The target is a P27 family phage terminase small subunit from Bacillaceae.

Target sequence: MRVSDINKLRQELLKEYENDALKRAYVERYISFLKIDKKCDTDINKNGTMIWIVNGSQRFAKTNPAVTTKLEIAKKLERLEHLIGIAAEPEAPPPKEEKKNKRKSSLI

Starting binder: SEAEAELENIEAALLDILAEPRDEEAFLYMAAPAFRIFESAVRDLSGDIEPETARRLLDSFRRRIERRAEELRQ

Backbone model:
Amino acid sequence: MRVSDINKLRQELLKEYENDALKRAYVERYISFLKIDKKCDTDINKNGTMIWIVNGSQRFAKTNPAVTTKLEIAKKLERLEHLIGIAAEPEAPPPKEEKKNKRKSSLI
Amino acid sequence: SEAEAELENIEAALLDILAEPRDEEAFLYMAAPAFRIFESAVRDLSGDIEPETARRLLDSFRRRIERRAEELRQ
């Protein structure tokens, strides 16, 4: 997601909540996390998902902390989407494909 | 300015993330990338803010990280 797309989303959301200071604060935080998430992607693209730690003659891999940051952001984004009112619908499973023909009553 | 407000919002979001660690080691693990991210954001908006403002924002964030690390050390 480009920064220009993030800024456009910000404008659209703030327009919807012109007179709701609480929702507008949630929107600003949501947008900030999206921008931080994008910068985490840049770090990961440059440095990889693992980093190497050298300790004397030993070498071991450690998770890039940008990956850990993205996981925390994902939690905060999900919460903010609910608070703003843009969350995906609650997880009712998608309806099974309904065919109009002879589904049997064994589904009691 | 609008750019300065954006950087303040990004700073607040990063500090929200940095509120989760409960010991110095976990905190510093997360704080290092947070500071690099803030530096990058300041650089991206540097054309829209005074250089003195950029320096003050970076210094302020660094001092907050150092202060929190010290608190967790105790």

All structures and changes in binding described here came from computer prediction, and none was measured in the lab.

The first variant, I37L, altered the binder's second helix, where Ile37 packed against the target's Ile36 and Lys39. It was predicted to be strongly deleterious, so the starting design remained the parent sequence. Leucine kept Lys39 and reached Cys40 and Thr69, but let go of Ile36. The two side chains are equally large and branch at different points, so shape probably mattered in this setting.

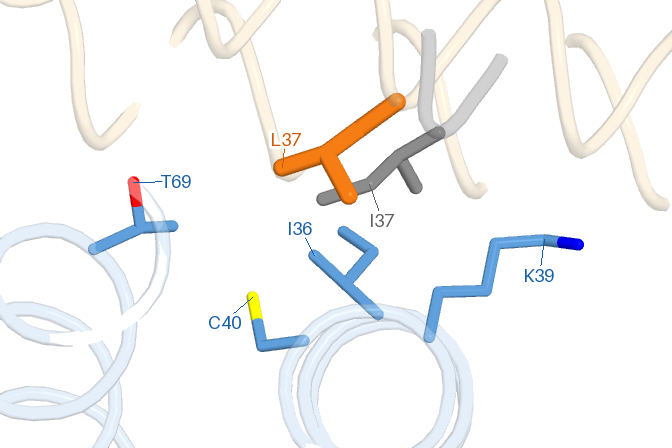
I37L beside the target's Ile36, Lys39, Cys40 and Thr69, with the old side chain gray, the new one orange and target residues blue. Only one of the repeated predictions is pictured each time, with dashes for its possible hydrogen bonds; the discussion ignores those that don't recur across predictions.

Further along that helix, D44Q replaced an aspartate that formed a salt bridge with the target's Lys39. The change was expected to reduce affinity sharply, and no reliable binding pose emerged. Glutamine can hydrogen bond but has no charge, which may have made it a poor partner for the lysine.

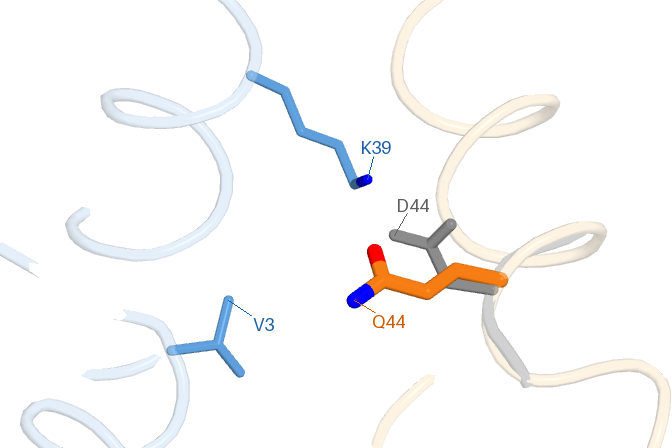
D44Q laid onto the parent's pose, with the target's Val3 and Lys39.

In the first helix, I17V shortened a residue that rested on the target's Phe33, Ile73 and Lys76. Predicted affinity fell steeply. Valine no longer reached Ile73, and the binder's Tyr29 also lost its hold on the target's Thr68. Removing a single methyl group seems to have loosened the fit well beyond the site itself.

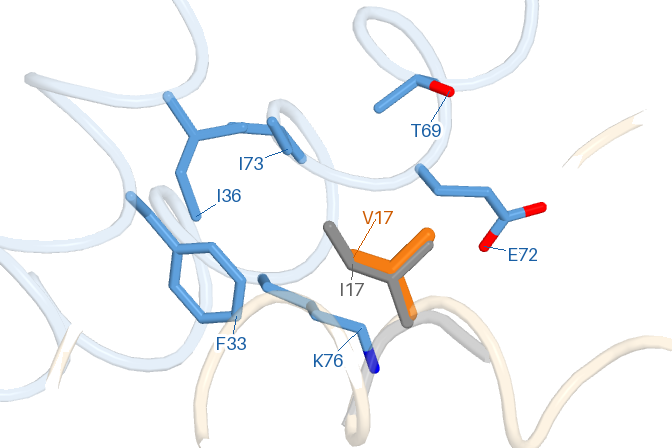
I17V among target residues including Phe33, Ile73 and Lys76.

One turn away, Ala13 lay against the target's Phe33. Its replacement, A13P, was predicted to be highly deleterious and left the complex without a dependable pose. Proline cannot donate the backbone hydrogen bond that a helix needs, and its ring may also have crowded the target.

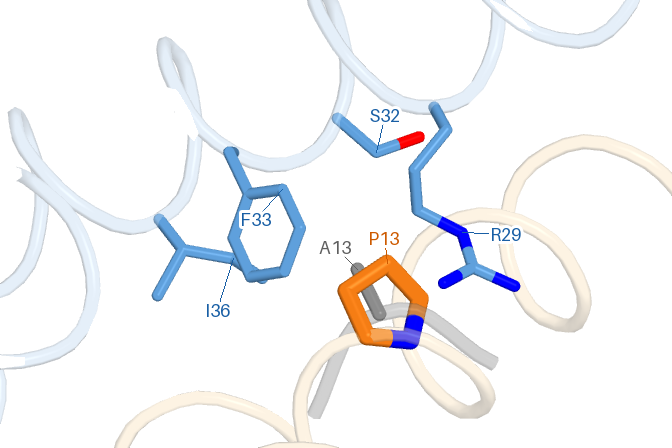
A13P with the target's Arg29, Ser32, Phe33 and Ile36.

D16E/D44E lengthened two acidic side chains. Asp16 formed salt bridges with the target's Arg29 and Lys76 and packed on Phe33 and Lys76, while Asp44 paired with Lys39. Together the replacements were expected to reduce affinity greatly. The glutamates kept all of those interactions, so the contacts offered no explanation, and this variant alone could not show which replacement was responsible.

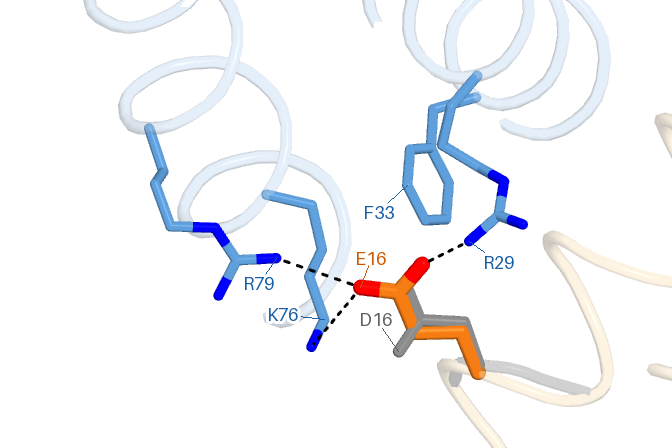
D16E with the target's Arg29, Phe33, Lys76 and Arg79.

Y29F/M30Q changed neighbors in the second helix. Tyr29 packed against the target's Lys62, Pro65 and Thr68 and hydrogen bonded to Thr68 and the backbone of Thr63, while Met30 leaned on Thr68 and Thr69. The pair was predicted to be beneficial and became the new parent sequence.

Phe29 gave up the hydrogen bonds and the Thr68 contact but stayed on Lys62 and Pro65. Gln30 packed on Pro65 and Thr68 and hydrogen bonded to Thr69 and the backbone of Pro65, and the binder's Ile17 gained contact with Thr69. An amide plausibly suits this threonine-rich surface better than methionine does, though the benefit could not be assigned to either replacement alone.

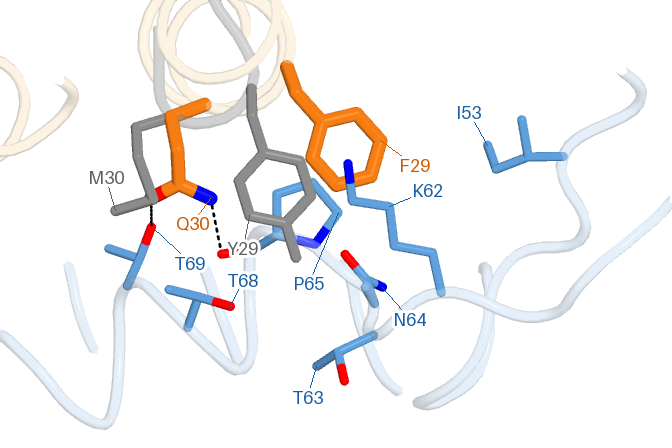
Y29F/M30Q with target residues including Lys62, Thr63, Pro65, Thr68 and Thr69.

I17D put an acid in place of the isoleucine, which now touched the target's Phe33, Thr69 and Ile73. A large loss of affinity was predicted, with no convincing pose. Burying a carboxylate against nonpolar groups is costly, and aspartate, like valine, was probably too short to fill the space.

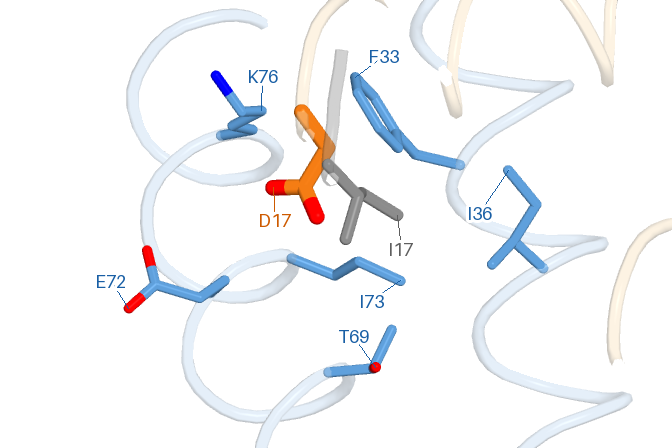
I17D among target residues including Phe33, Thr69 and Ile73.

A13T added a hydroxyl and a methyl group to the alanine facing the target's Phe33. This was predicted to be severely deleterious, and the binder could not be placed with confidence. Together with the proline result, it suggested a snug spot that needs a small, helix-friendly residue. Threonine is bulkier and branches right beside the backbone.

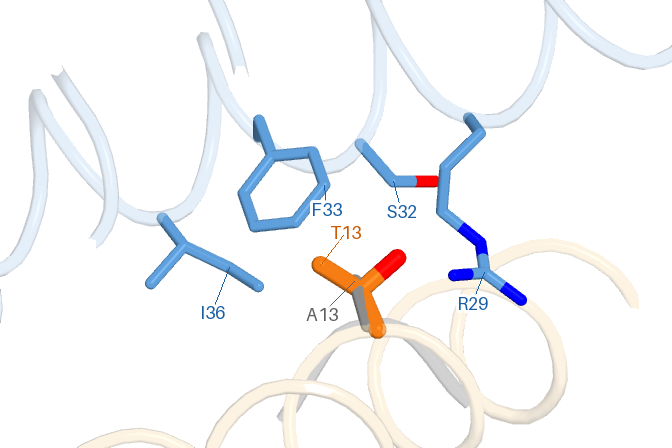
A13T with the target's Arg29, Ser32, Phe33 and Ile36.

Next door, L14A trimmed a leucine that packed against the target's Ile36. The variant was expected to reduce affinity substantially and gave no trustworthy pose. Alanine suits a helix well, so the likelier problem was the loss of hydrophobic bulk, whether against Ile36 or within the binder itself.

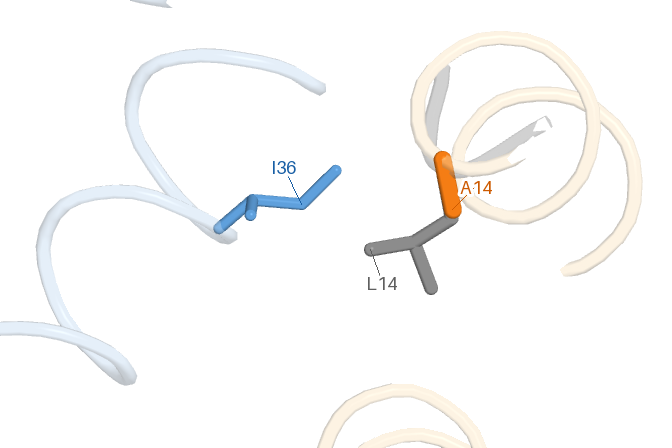
L14A beside the target's Ile36.

D16E was then tried by itself, at the aspartate that paired with the target's Arg29 and Lys76 and touched Phe33. It was predicted to be neutral, and the parent sequence was kept. Glutamate preserved the same salt bridges and packing, presumably because the flexible basic side chains could adjust to its length. This pointed toward D44E as the trouble in the earlier pair, although the parent sequence had changed in between.

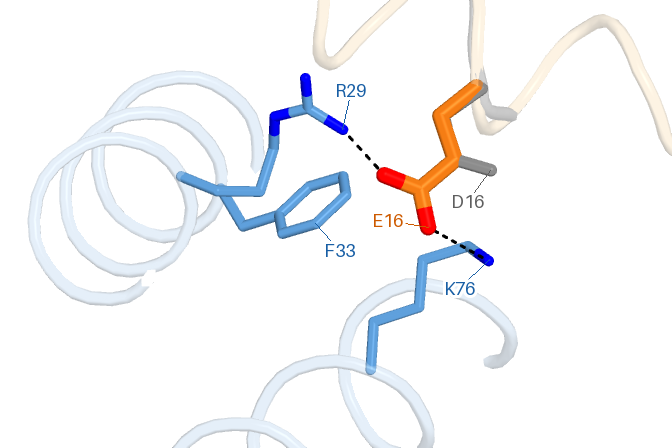
D16E with the target's Arg29, Phe33 and Lys76.

D16G removed that same side chain, the partner of the target's Arg29 and Lys76, altogether. Expected affinity dropped dramatically, and the pose became uncertain. Glycine offers neither charge nor packing surface and tends to destabilize helices, and any of these could have contributed.

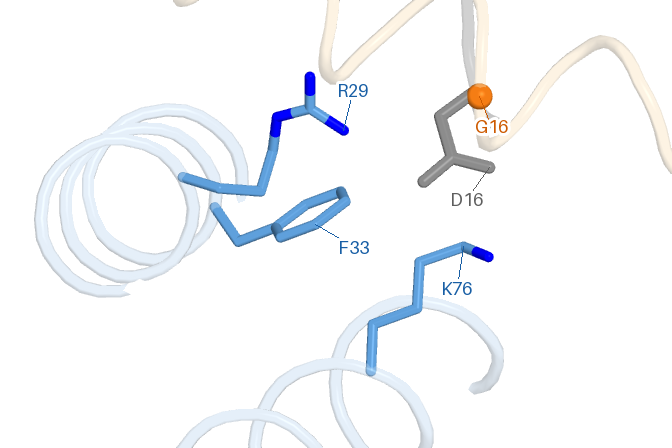
D16G with the target's Arg29, Phe33 and Lys76.

P21F changed the loop between the binder's first and second helices, where Pro21 made no consistent contact with the target. The replacement was expected to enhance affinity and was carried into the parent sequence. Phe21 lay against the target's Thr68 and Glu72. Nearby, the binder's Ile17 added packing on the target's Ile36 and Lys76, and its Glu20 on Lys76. The ring apparently extended the interface over the nonpolar parts of polar side chains, and may have helped the first helix settle closer.

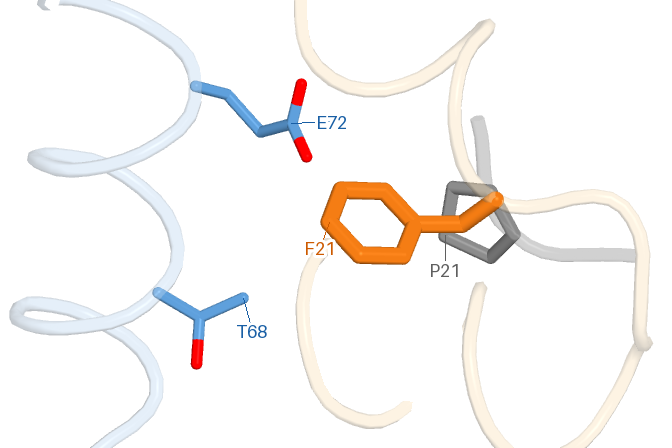
P21F with the target's Thr68 and Glu72.

A12E/I37L combined a change at Ala12, which only grazed the target's Arg29, with another look at Ile37, still on the target's Ile36 and Lys39. The predicted effect was neutral, and neither replacement was kept. Glu12 likewise only brushed Arg29, Leu37 held just Lys39, and the binder's Arg36 lost its salt bridge to the target's Asp43. Leucine again left Ile36, this time without the large penalty. The improved parent sequence may have been more forgiving, or Glu12 may have compensated.

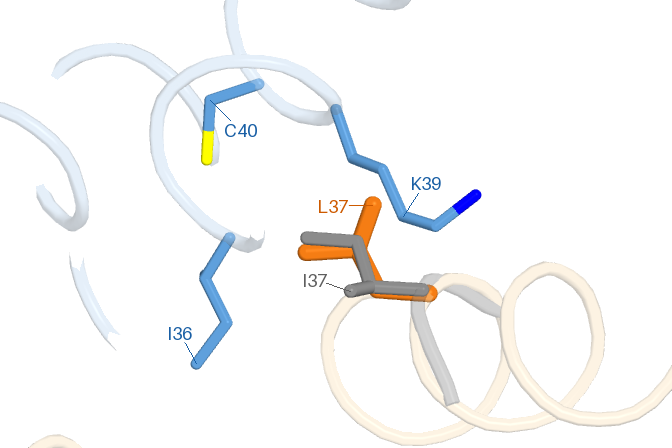
I37L with the target's Ile36, Lys39 and Cys40.

In the second helix, P33M/A41D replaced a proline resting on the target's Pro65 and an alanine at the fringe of its Lys39. Predicted affinity was essentially unchanged, so the parent sequence stood. Met33 spread across Pro65, Ala66 and Thr69, and Asp41 formed a salt bridge with Lys39. However, the binder's Arg36 parted from the target's Asp43, and its Ile37 from Ile36. The gains and losses may simply have canceled.

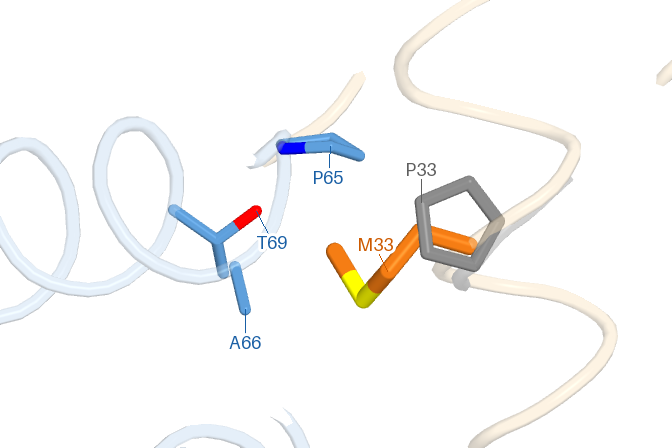
P33M with the target's Pro65, Ala66 and Thr69.

A13R brought a long, charged side chain to the alanine on the target's Phe33. It was predicted to be very deleterious, and no credible pose was found. Arginine is comfortable in helices, which made crowding a likelier common cause for the losses at this position. Its charge would also have sat near the target's Arg29.

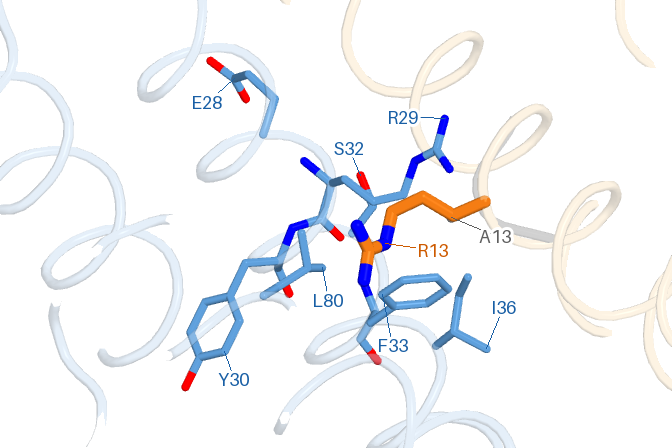
A13R laid onto the parent's pose, with target residues including Arg29, Ser32, Phe33 and Ile36.

D16N/I37R altered both helices, at the aspartate bridging the target's Arg29 and Lys76 and the isoleucine on its Ile36 and Lys39. The combination was expected to reduce affinity heavily, and the binding mode was left unresolved. Asparagine removed a negative charge from a basic patch, while arginine brought a positive one toward Lys39. Either could have been enough.

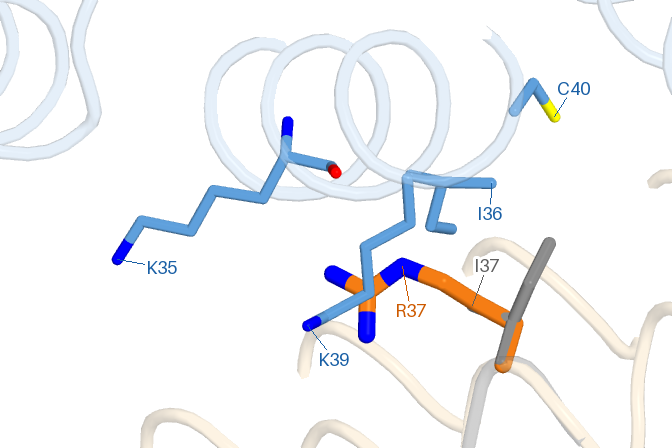
I37R laid onto the parent's pose, with the target's Lys35, Ile36, Lys39 and Cys40.

E6L/F29I changed Glu6, which formed a salt bridge with the target's Lys35, and Phe29, which by now packed on the target's Ile51, Lys62 and Pro65. This variant was predicted to be markedly deleterious. Leu6 made only glancing contact with Arg10, Glu28 and Lys35, and Ile29 retained Pro65 alone. A new salt bridge from the binder's Glu2 to the target's Arg10 did not make up the difference. The missing charge, the missing ring or both may have been at fault.

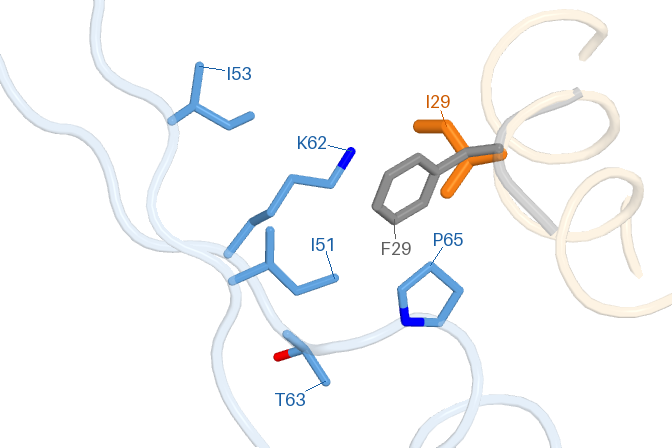
F29I with the target's Ile51, Ile53, Lys62, Thr63 and Pro65.

P33A swapped the proline on the target's Pro65 for a smaller residue. The prediction was neutral, and proline stayed. Alanine still touched Pro65, so the ring seemed unnecessary for that contact. The salt bridge between the binder's Arg36 and the target's Asp43 disappeared in yet another neutral variant, suggesting that it contributed little.

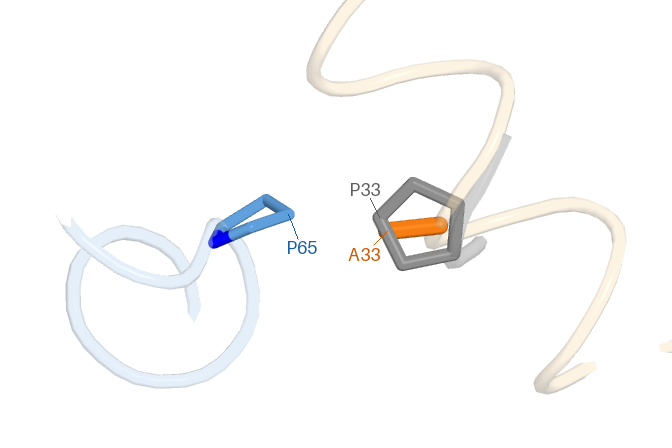
P33A beside the target's Pro65.

N9L/Q30E replaced Asn9, by then only lightly touching the target's Glu28 and Ser32, and Gln30, which packed on the target's Pro65 and Thr68 and hydrogen bonded to Thr69 and the Pro65 backbone. It was predicted to be neutral and was not adopted. Leu9 packed on Glu28. Glu30 kept the packing and the bond to Thr69 but lost the backbone bond, as expected for a carboxylate with no hydrogen to donate. That bond was either dispensable or offset by the leucine.

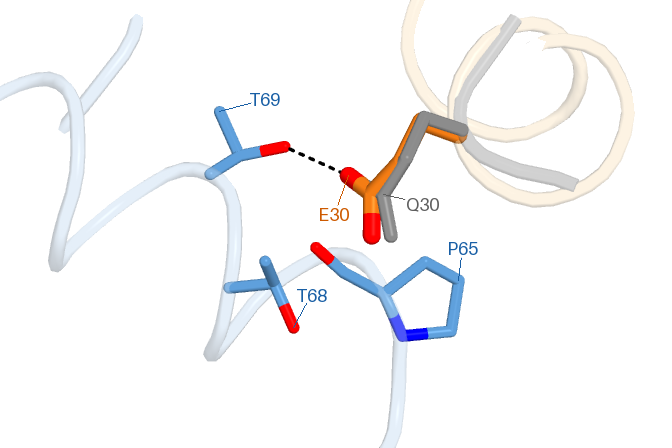
Q30E with the target's Pro65, Thr68 and Thr69.

The best design overall carried P21F/Y29F/M30Q. It had a confidently modelled interface and was expected to enhance affinity greatly over the starting design.

Final binder: SEAEAELENIEAALLDILAEFRDEEAFLFQAAPAFRIFESAVRDLSGDIEPETARRLLDSFRRRIERRAEELRQ

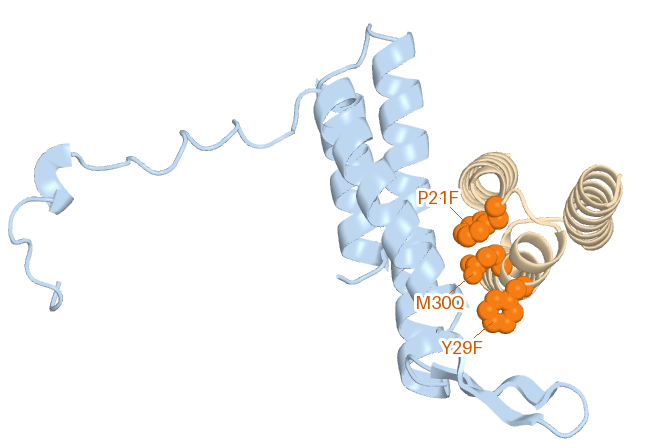
The final complex, with the target pale blue, the binder pale orange and the side chains that differ from the start as orange spheres.

Against this target, the predictions favored a closely fitted hydrophobic face on the binder's first helix: a small alanine at 13 against the target's Phe33, a full-sized leucine at 14 against Ile36, and isoleucine at 17 reaching from Phe33 to Ile73. Around that core they favored acids facing the target's basic residues, with aspartate or glutamate at 16 for Arg29 and Lys76, and aspartate in particular at 44 for Lys39. The binder's Glu6 and Glu20 also paired with lysines, though neither was tested alone.

The predicted gains came around the target's Pro65 to Glu72, from a phenylalanine at binder position 21 and from phenylalanine at 29 combined with glutamine at 30. Isoleucine remained the safest choice at 37, while position 33 and, in paired replacements, positions 9, 12 and 41 appeared more tolerant. The changes to avoid, by these predictions, were enlarging residue 13, shrinking 14 or 17, putting a charge in the hydrophobic core, and removing the acids at 16 or 44.